Designing a minibinder against fluoroacetyl-CoA thioesterase

The target was fluoroacetyl-CoA thioesterase from Alphaproteobacteria.

Target sequence: MVQTLEVGATHTLDVLVTDANTAAHLAENGETLPPVFATPFMLAAMERACAAILSTTLEDGDVSVGAKIDVSHVAPSPVGVEVLTTARFTDREGPLYWFDVSAKDPGGLIGKGRIARAILSMDNLMARAEVRR

Starting binder sequence: SAKLVLRFGPDPESQRRAERTMFRILAASTGGVRVRYDAFDENGEPAPTLTVETDDPALIARY

Backbone model:
């Protein structure tokens, strides 16, 4: 372990909203969806911010994976704005590492919630993936 | 607002289906949604639960 994980540790990601991360881009089967930031990309940024915090404390051969999500997405963001996503480590509950997460654009808060991640060995994770073949 | 709760089995195929279902529902969402995803059930088995609450009932109507 290289660094100690402290309560209150934070990480912020900056995501540009482009045509590629809008609901319109993800539309299928003739759907008409708006050209604004889609919820899955906000969640991915939140998970990446949580993972970045944990990455500084992982031992060789370990990874973190998502375990629980409880997040609200409350406002649409148009193409061309930046979304700042912040995670803050709050506590450990058994094998779970809990984070407060938030996202904002120039208009203010667009999402918030809590995420838990678990740490697994890479070998165990890859063994679980191989059974899906 | 509307609410959907889906419970999935503990097998790897059901876990993949849970993640894919969450992605497809949320891909159509641009706000006004609360998503909860729990990879494990109350007994610690890897049986996911997906909960979606939304201001747009059409988002979840076909599930």
């Amino acid at each position: 372990m290289v660094q100690t994980l402290e309560v209150g540790a934070t990480h912020t990601l900056d995501v540009l909203v482009t045509d590629a991360n809008t609901a319109a881009h993800l539309a299928e089967n003739g759907e008409t969806l708006p050209p604004v930031f889609a919820t899955p990309f906000m969640l991915a940024a939140m998970e990446r911010a949580c993972a970045a915090i944990l990455s500084t404390t992982l031992e060789d051969g370990d990874v973190s994976v998502g375990a629980k999500i409880d997040v609200s997405h409350v406002a649409p963001s148009p193409v061309g704005v930046e979304v700042l996503t912040t995670a803050r480590f709050t506590d450990r509950e058994g094998p779970l590492y809990w984070f407060d997460v938030s996202a904002k654009d120039p208009g203010g808060l667009i999402g918030k919630g809590r995420i838990a991640r678990a740490i697994l060995s890479m070998d165990n994770l890859m063994a679980r993936a191989e059974v899906r073949r | 607002s509307a609410k959907l709760v889906l419970r999935f089995g503990p097998d790897p195929e059901s876990q993949r289906r849970a993640e894919r279902t969450m992605f497809r529902i949320l891909a159509a969402s641009t706000g006004g949604v609360r998503v909860r995803y729990d990879a494990f059930d109350e007994n610690g088995e890897p049986a996911p639960t997906l909960t979606v609450e939304t201001d747009d009932p059409a988002l979840i109507a076909r599930y």

All structures and effects on binding described here are computed predictions, best read as plausible estimates, and none was measured.

The first round made the substitution F23L in the binder's first helix, and predicted affinity was lower. Phe23 had rested against the target's Leu26 and Pro40, whereas leucine only grazed Pro40. The smaller side chain probably covered too little of this nonpolar patch. The starting design remained the current lead.

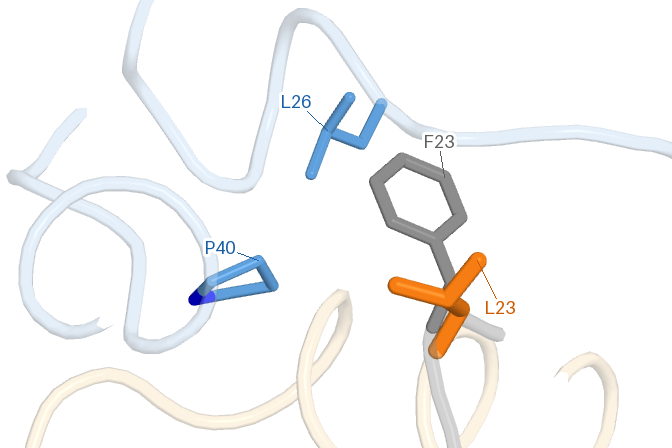
F23L beside target Leu26 and Pro40, with the old side chain in gray, the new one in orange and target residues in blue. The close-ups each come from a single predicted structure, whose polar contacts are dashed; the description keeps to bonds found in a majority of the models.

F23A, at the same position, was expected to reduce affinity sharply. Alanine also lost the target's Leu26 and scarcely reached Pro40. The steeper fall with a mere methyl group suggested that bulk mattered here.

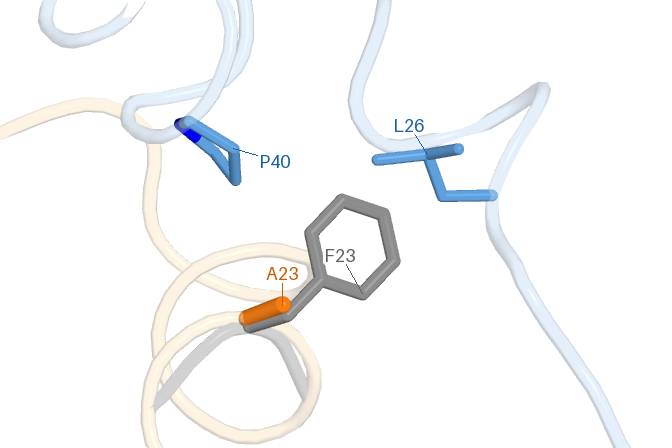
F23A with target Leu26 and Pro40.

With Y37W, in the binder's second strand, predicted affinity was essentially unchanged. Like tyrosine, tryptophan lay against the target's Ile69 and kept a backbone hydrogen bond to it. Contacts elsewhere shifted both ways, and the larger ring brought no net advantage, so it was not adopted.

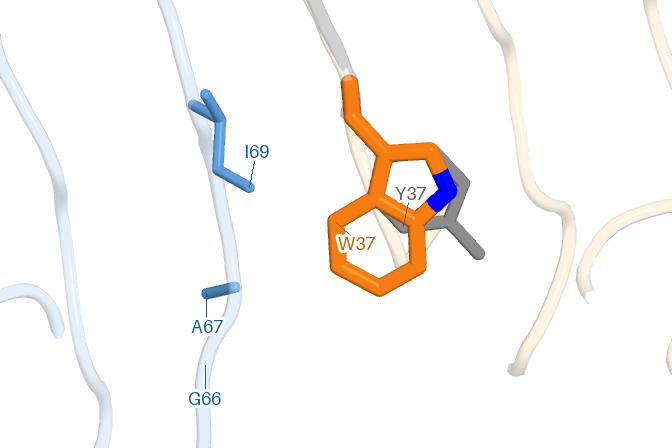
Y37W with target Gly66, Ala67 and Ile69.

A39Y, in the loop following that strand, lowered predicted affinity. Tyrosine retained alanine's backbone hydrogen bond and packing with the target's Ala67 but found no new partner. The binder's Pro12 lost contact with the target's Val131 and Arg132, but that had also happened harmlessly with Y37W, leaving the decline without a clear explanation.

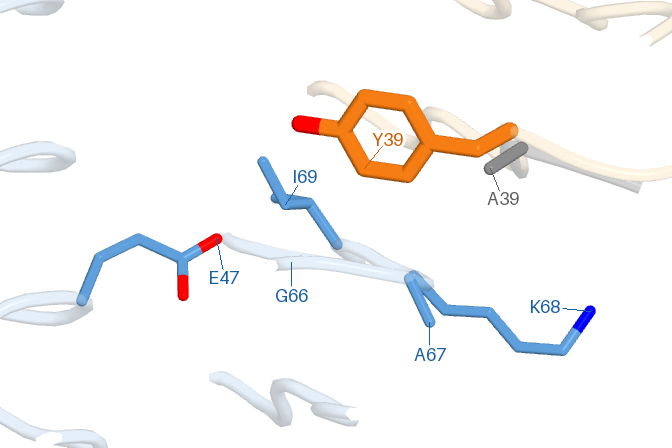
A39Y with target Glu47, Gly66, Ala67, Lys68 and Ile69.

The next round, L26K in the binder's first helix, was expected to reduce affinity greatly. The binder's Leu26 had nestled against the target's Thr39 and Pro40, and the lysine variant could not be placed reliably on the target. Burying a charge against these uncharged residues would plausibly be costly.

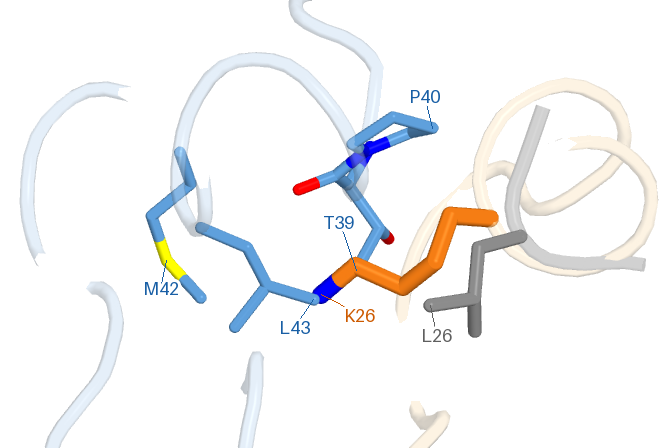
L26K, with the variant overlaid on the earlier design's pose, near target Thr39, Pro40, Met42 and Leu43.

Predicted affinity was much lower after D38S, in the binder's second strand. Asp38 had lain against the target's Lys68 and formed a salt bridge with it, while serine offered only a hydrogen bond. A neutral hydroxyl was apparently a poor replacement for the opposing charge, although the binder's Pro12 also lost its contacts.

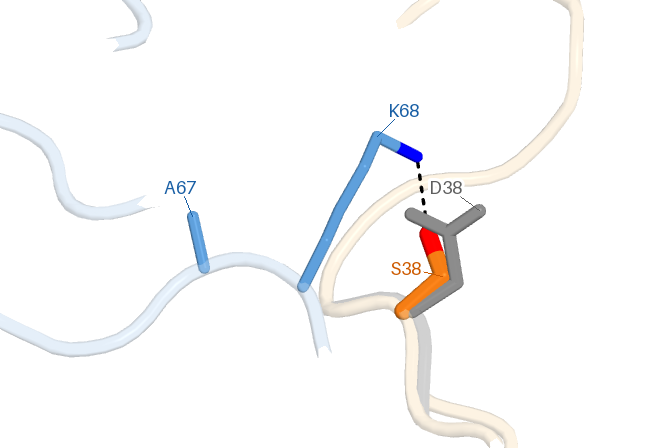
D38S with target Ala67 and Lys68.

R24K and A27I, made together in the binder's first helix, were expected to reduce affinity severely. Arg24 had formed a salt bridge with the target's Glu28, and Ala27 had touched the target's Leu26. The variant had no dependable bound arrangement. Lysine keeps the charge but shortens the reach, and isoleucine needs more room than alanine, so either could have been responsible.

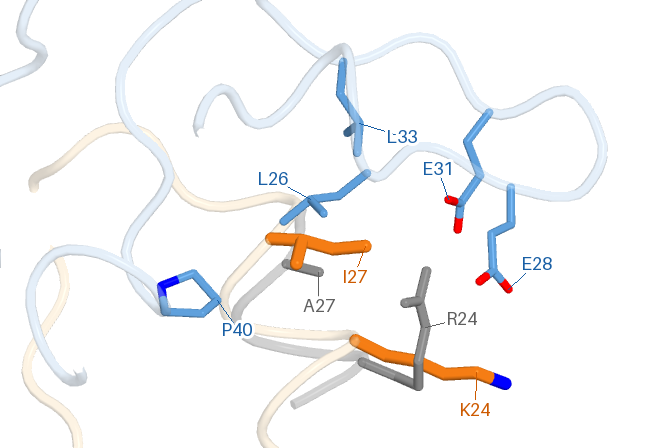
A27I and R24K with target Leu26, Glu28, Glu31, Leu33 and Pro40.

S29E, in the loop after that helix, gave a far lower predicted affinity. Ser29 had hydrogen-bonded to the target's Thr39 through both backbone and side chain, but glutamate made no stable contact with the target. The long, charged side chain seemed ill suited to a site where a short hydroxyl had fitted closely.

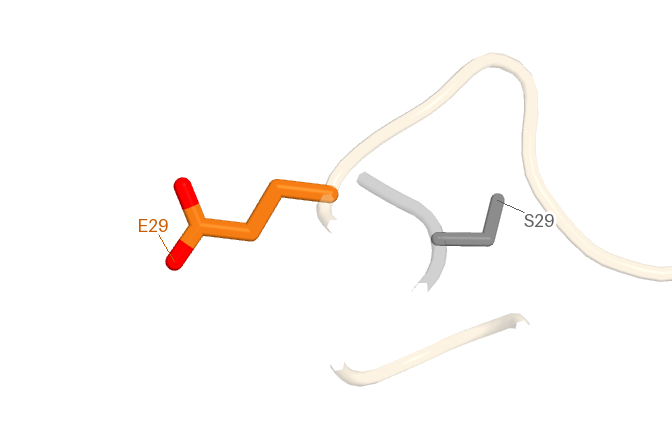
S29E, with the old binder overlaid on the new pose and no target residue near enough to draw.

The following round tried S29G, and predicted affinity was lower. Glycine preserved the backbone bonding to the target's Thr39 but could not supply the side-chain hydrogen bond. The loss was milder than with glutamate, suggesting that backbone and hydroxyl each contributed, although added loop flexibility may also have mattered.

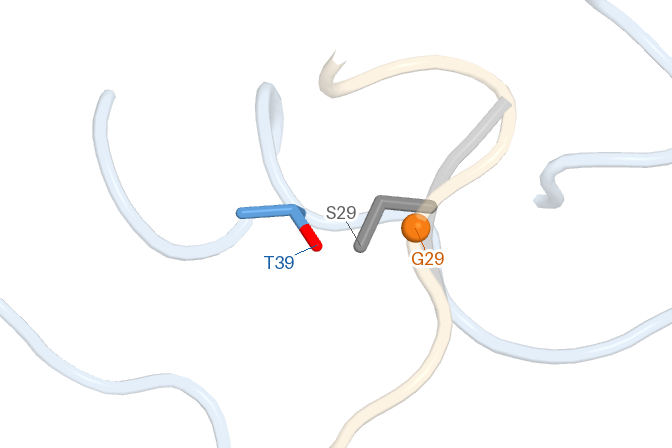
S29G with target Thr39.

F23R, back in the binder's first helix, was expected to reduce affinity. Arginine made no lasting contact in place of phenylalanine's packing against the target's Leu26 and Pro40, consistent with a preference for a broad nonpolar group. The contacts did not explain why it fared better than alanine.

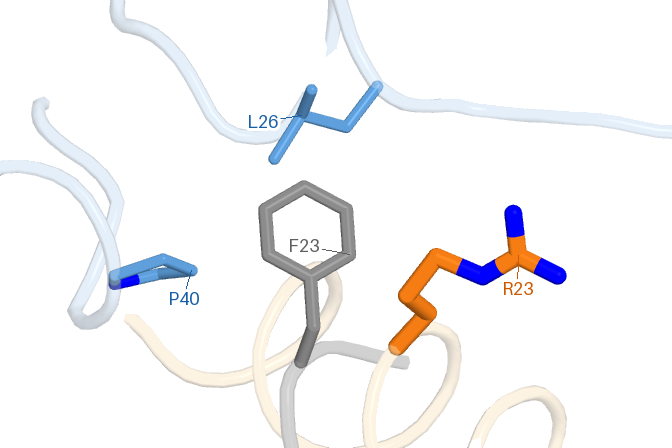
F23R with target Leu26 and Pro40.

G31A, in the loop leading into the binder's second strand, was expected to enhance affinity. Gly31 had only brushed the target's Thr39, His73, Val74 and Ala75, whereas alanine settled against Ala75 and Pro76. The binder's Thr30 also gained a backbone hydrogen bond to the target's His73, while losing contact with Pro34. The methyl group probably filled a small space and steadied the loop. This variant became the current lead.

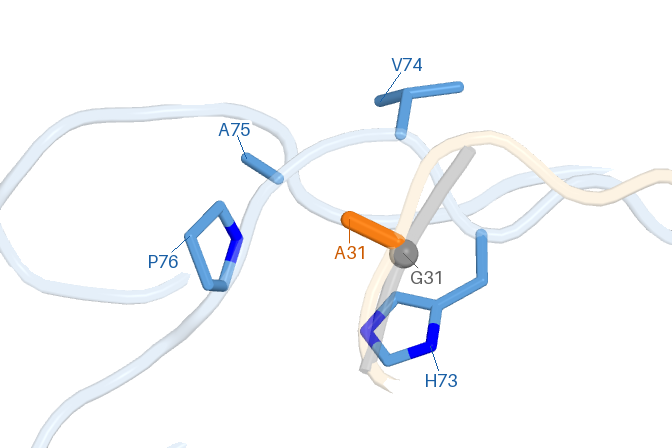
G31A with target His73, Val74, Ala75 and Pro76.

Pairing R24H in the binder's helix with R34K in its second strand left predicted affinity lower than in the current lead. Histidine lost Arg24's salt bridge to the target's Glu28 and its hydrogen bond to the backbone of the target's Leu26. Lysine kept Arg34's salt bridge to the target's Asp70 but no longer lay against Ser72. Both arginines had thus made contacts that their replacements missed, and their shares of the loss could not be separated.

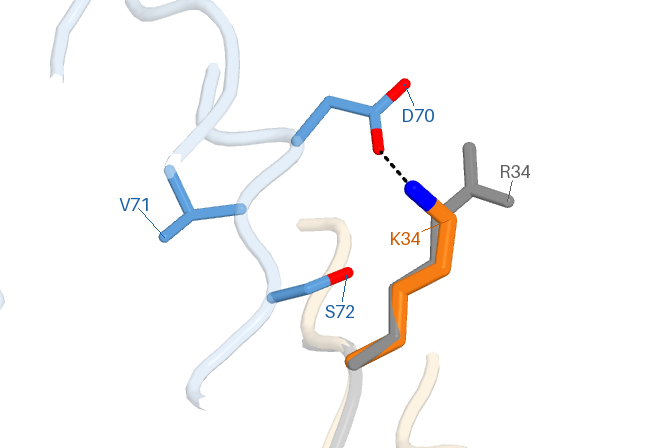
R34K with target Asp70, Val71 and Ser72.

Predicted affinity was higher with E13D, in the loop before the binder's first helix, and A28G, at the end of that helix. Glu13 had lacked a consistent partner, but the shorter aspartate formed a salt bridge with the target's Arg132. Glycine gave up most of Ala28's contact with the target's Leu33, though it may have eased the turn out of the helix. The salt bridge was an appealing explanation, but neither substitution was tested alone. Both joined G31A in the current lead.

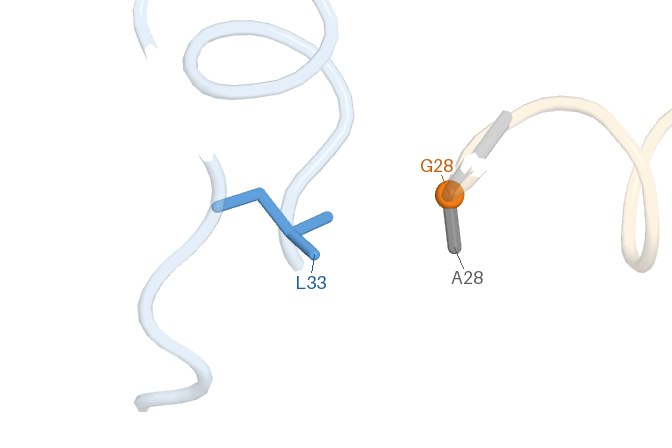
A28G with target Leu33.

R7E, in the binder's first strand, made no appreciable difference to predicted affinity. Neither arginine nor glutamate engaged the target persistently, which probably explained why reversing the charge mattered so little. The current lead kept Arg7.

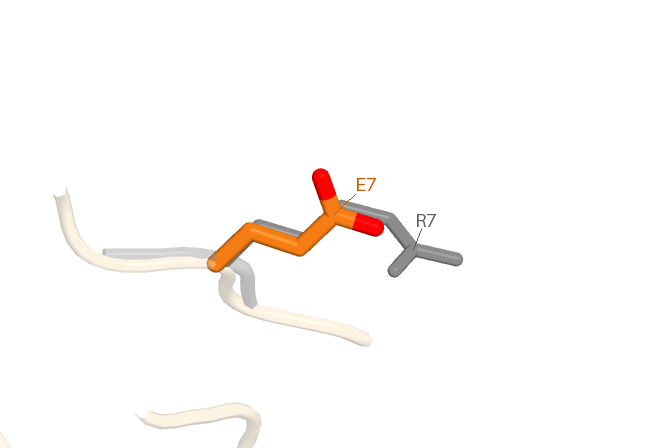
R7E, with no target residue near enough to draw.

Combining A27L in the binder's helix with Y37M in its second strand was expected to reduce affinity substantially. Leucine still touched the target's Leu26, and methionine kept tyrosine's interactions with Ile69 while also reaching Ala67. Elsewhere, some polar contacts appeared, but the binder's Asp13 lost its salt bridge to Arg132 and its Met22 lost contact with Ile69. Crowding at position 27 or removal of the ring at 37 might have shifted the fit, but neither was isolated.

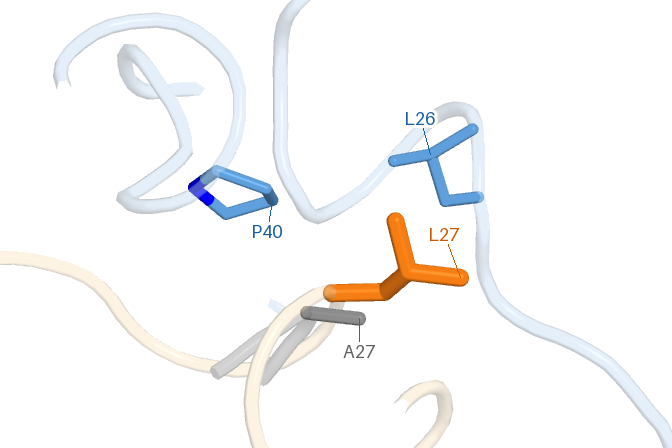
A27L with target Leu26 and Pro40.

G32H, at the start of the binder's second strand, lowered predicted affinity. Histidine kept glycine's backbone hydrogen bond to the target's His73 and added no contact, so the contacts did not account for the result. Glycine can adopt backbone angles that strain other residues, which may have been useful here.

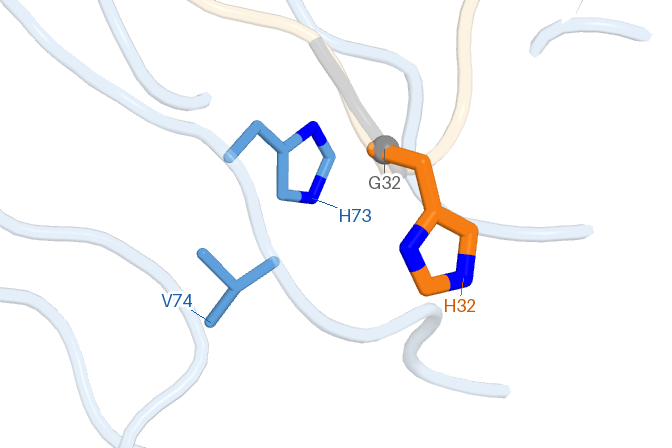
G32H with target His73 and Val74.

S29E was then combined with A39V in the binder's loops, and predicted affinity was far lower. This time glutamate kept the backbone bonding to the target's Thr39, though serine's side-chain hydrogen bond was gone. Valine matched alanine's interactions with the target's Ala67. Since S29E alone had been very damaging in the starting design, it was the likelier cause, and the effect of valine remained unknown.

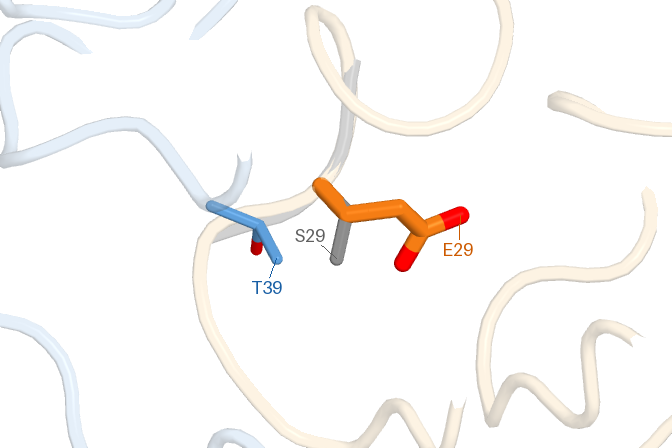
S29E with target Thr39.

A31V and R34L, in the binder's loop and adjoining strand, were together expected to reduce affinity markedly. Valine added the target's Val74 to alanine's contacts with Ala75 and Pro76. Leucine lay against Val71 and Ser72 but could not keep arginine's salt bridge to Asp70, which the binder's Arg36 took up instead. The binder's Val35 also lost contact with the target's Leu43. The extra nonpolar contacts brought no net benefit, perhaps because valine crowded the loop or because the replacement salt bridge was poorer.

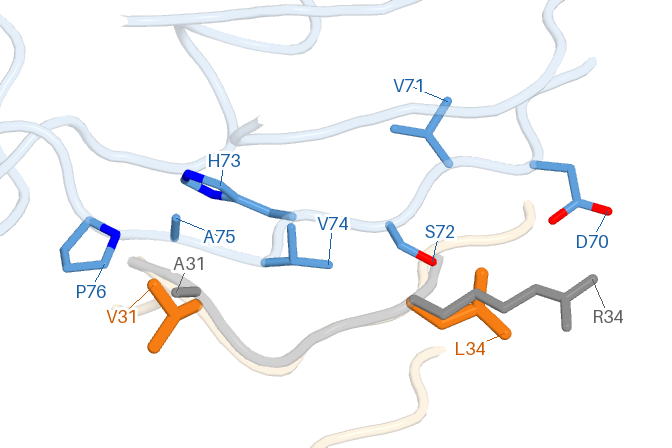
A31V and R34L with the target stretch from Asp70 to Pro76.

With G32M, predicted affinity in the binder fell steeply. Methionine reached the target's Val74, but the backbone hydrogen bond from Gly32 to the target's His73 disappeared. Together with the histidine result, this suggested that a large side chain fitted poorly where the binder's strand began pairing with the target.

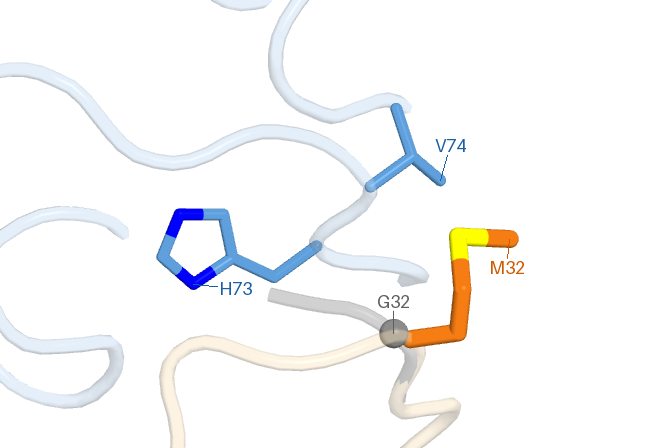
G32M with target His73 and Val74.

The best design overall was the current lead carrying E13D, A28G and G31A. Its interface was modelled with confidence, and its predicted affinity was much higher than that of the starting design.

Final binder sequence: SAKLVLRFGPDPDSQRRAERTMFRILAGSTAGVRVRYDAFDENGEPAPTLTVETDDPALIARY

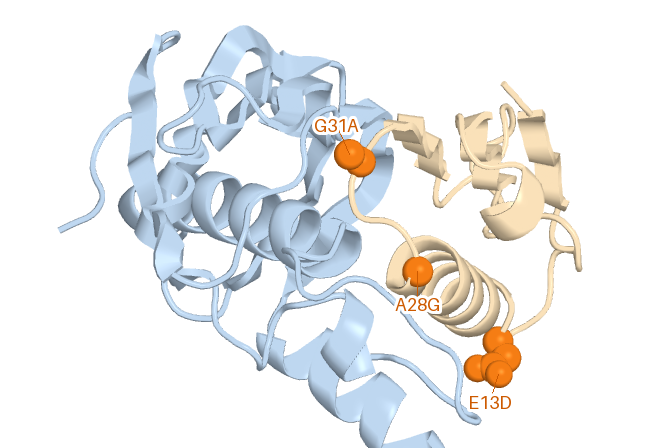
The whole final complex, with the target in pale blue, the binder in pale orange and side chains that differ from the start as orange spheres.

The predictions favored a binder that paired its backbone with the target strand from Ala67 to His73, using binder residues 32, 33, 35, 37 and 39. Along this stretch they preferred glycine at 32 and alanine over tyrosine at 39, and accepted either tyrosine or tryptophan at 37, against the target's Ile69. They also favored complementary charges, most clearly binder Asp38 opposite the target's Lys68. Binder Arg34 opposite Asp70, Arg24 opposite Glu28 and Asp13 opposite Arg132 fitted that pattern, but were tested only in paired substitutions.

Around the target's Leu26, Thr39 and Pro40, the predictions favored large nonpolar side chains from the binder's helix, namely Phe23 and Leu26. In the following loop they favored small residues: Ser29 to hydrogen-bond with the target's Thr39, and Ala31 to fit against its Ala75 and Pro76. They argued against shrinking binder position 23, placing a charge at 23, 26 or 29, neutralizing 38, or adding bulk at 32. Enlarging 27, or going beyond alanine at 31, also looked risky, though that evidence came only from pairs.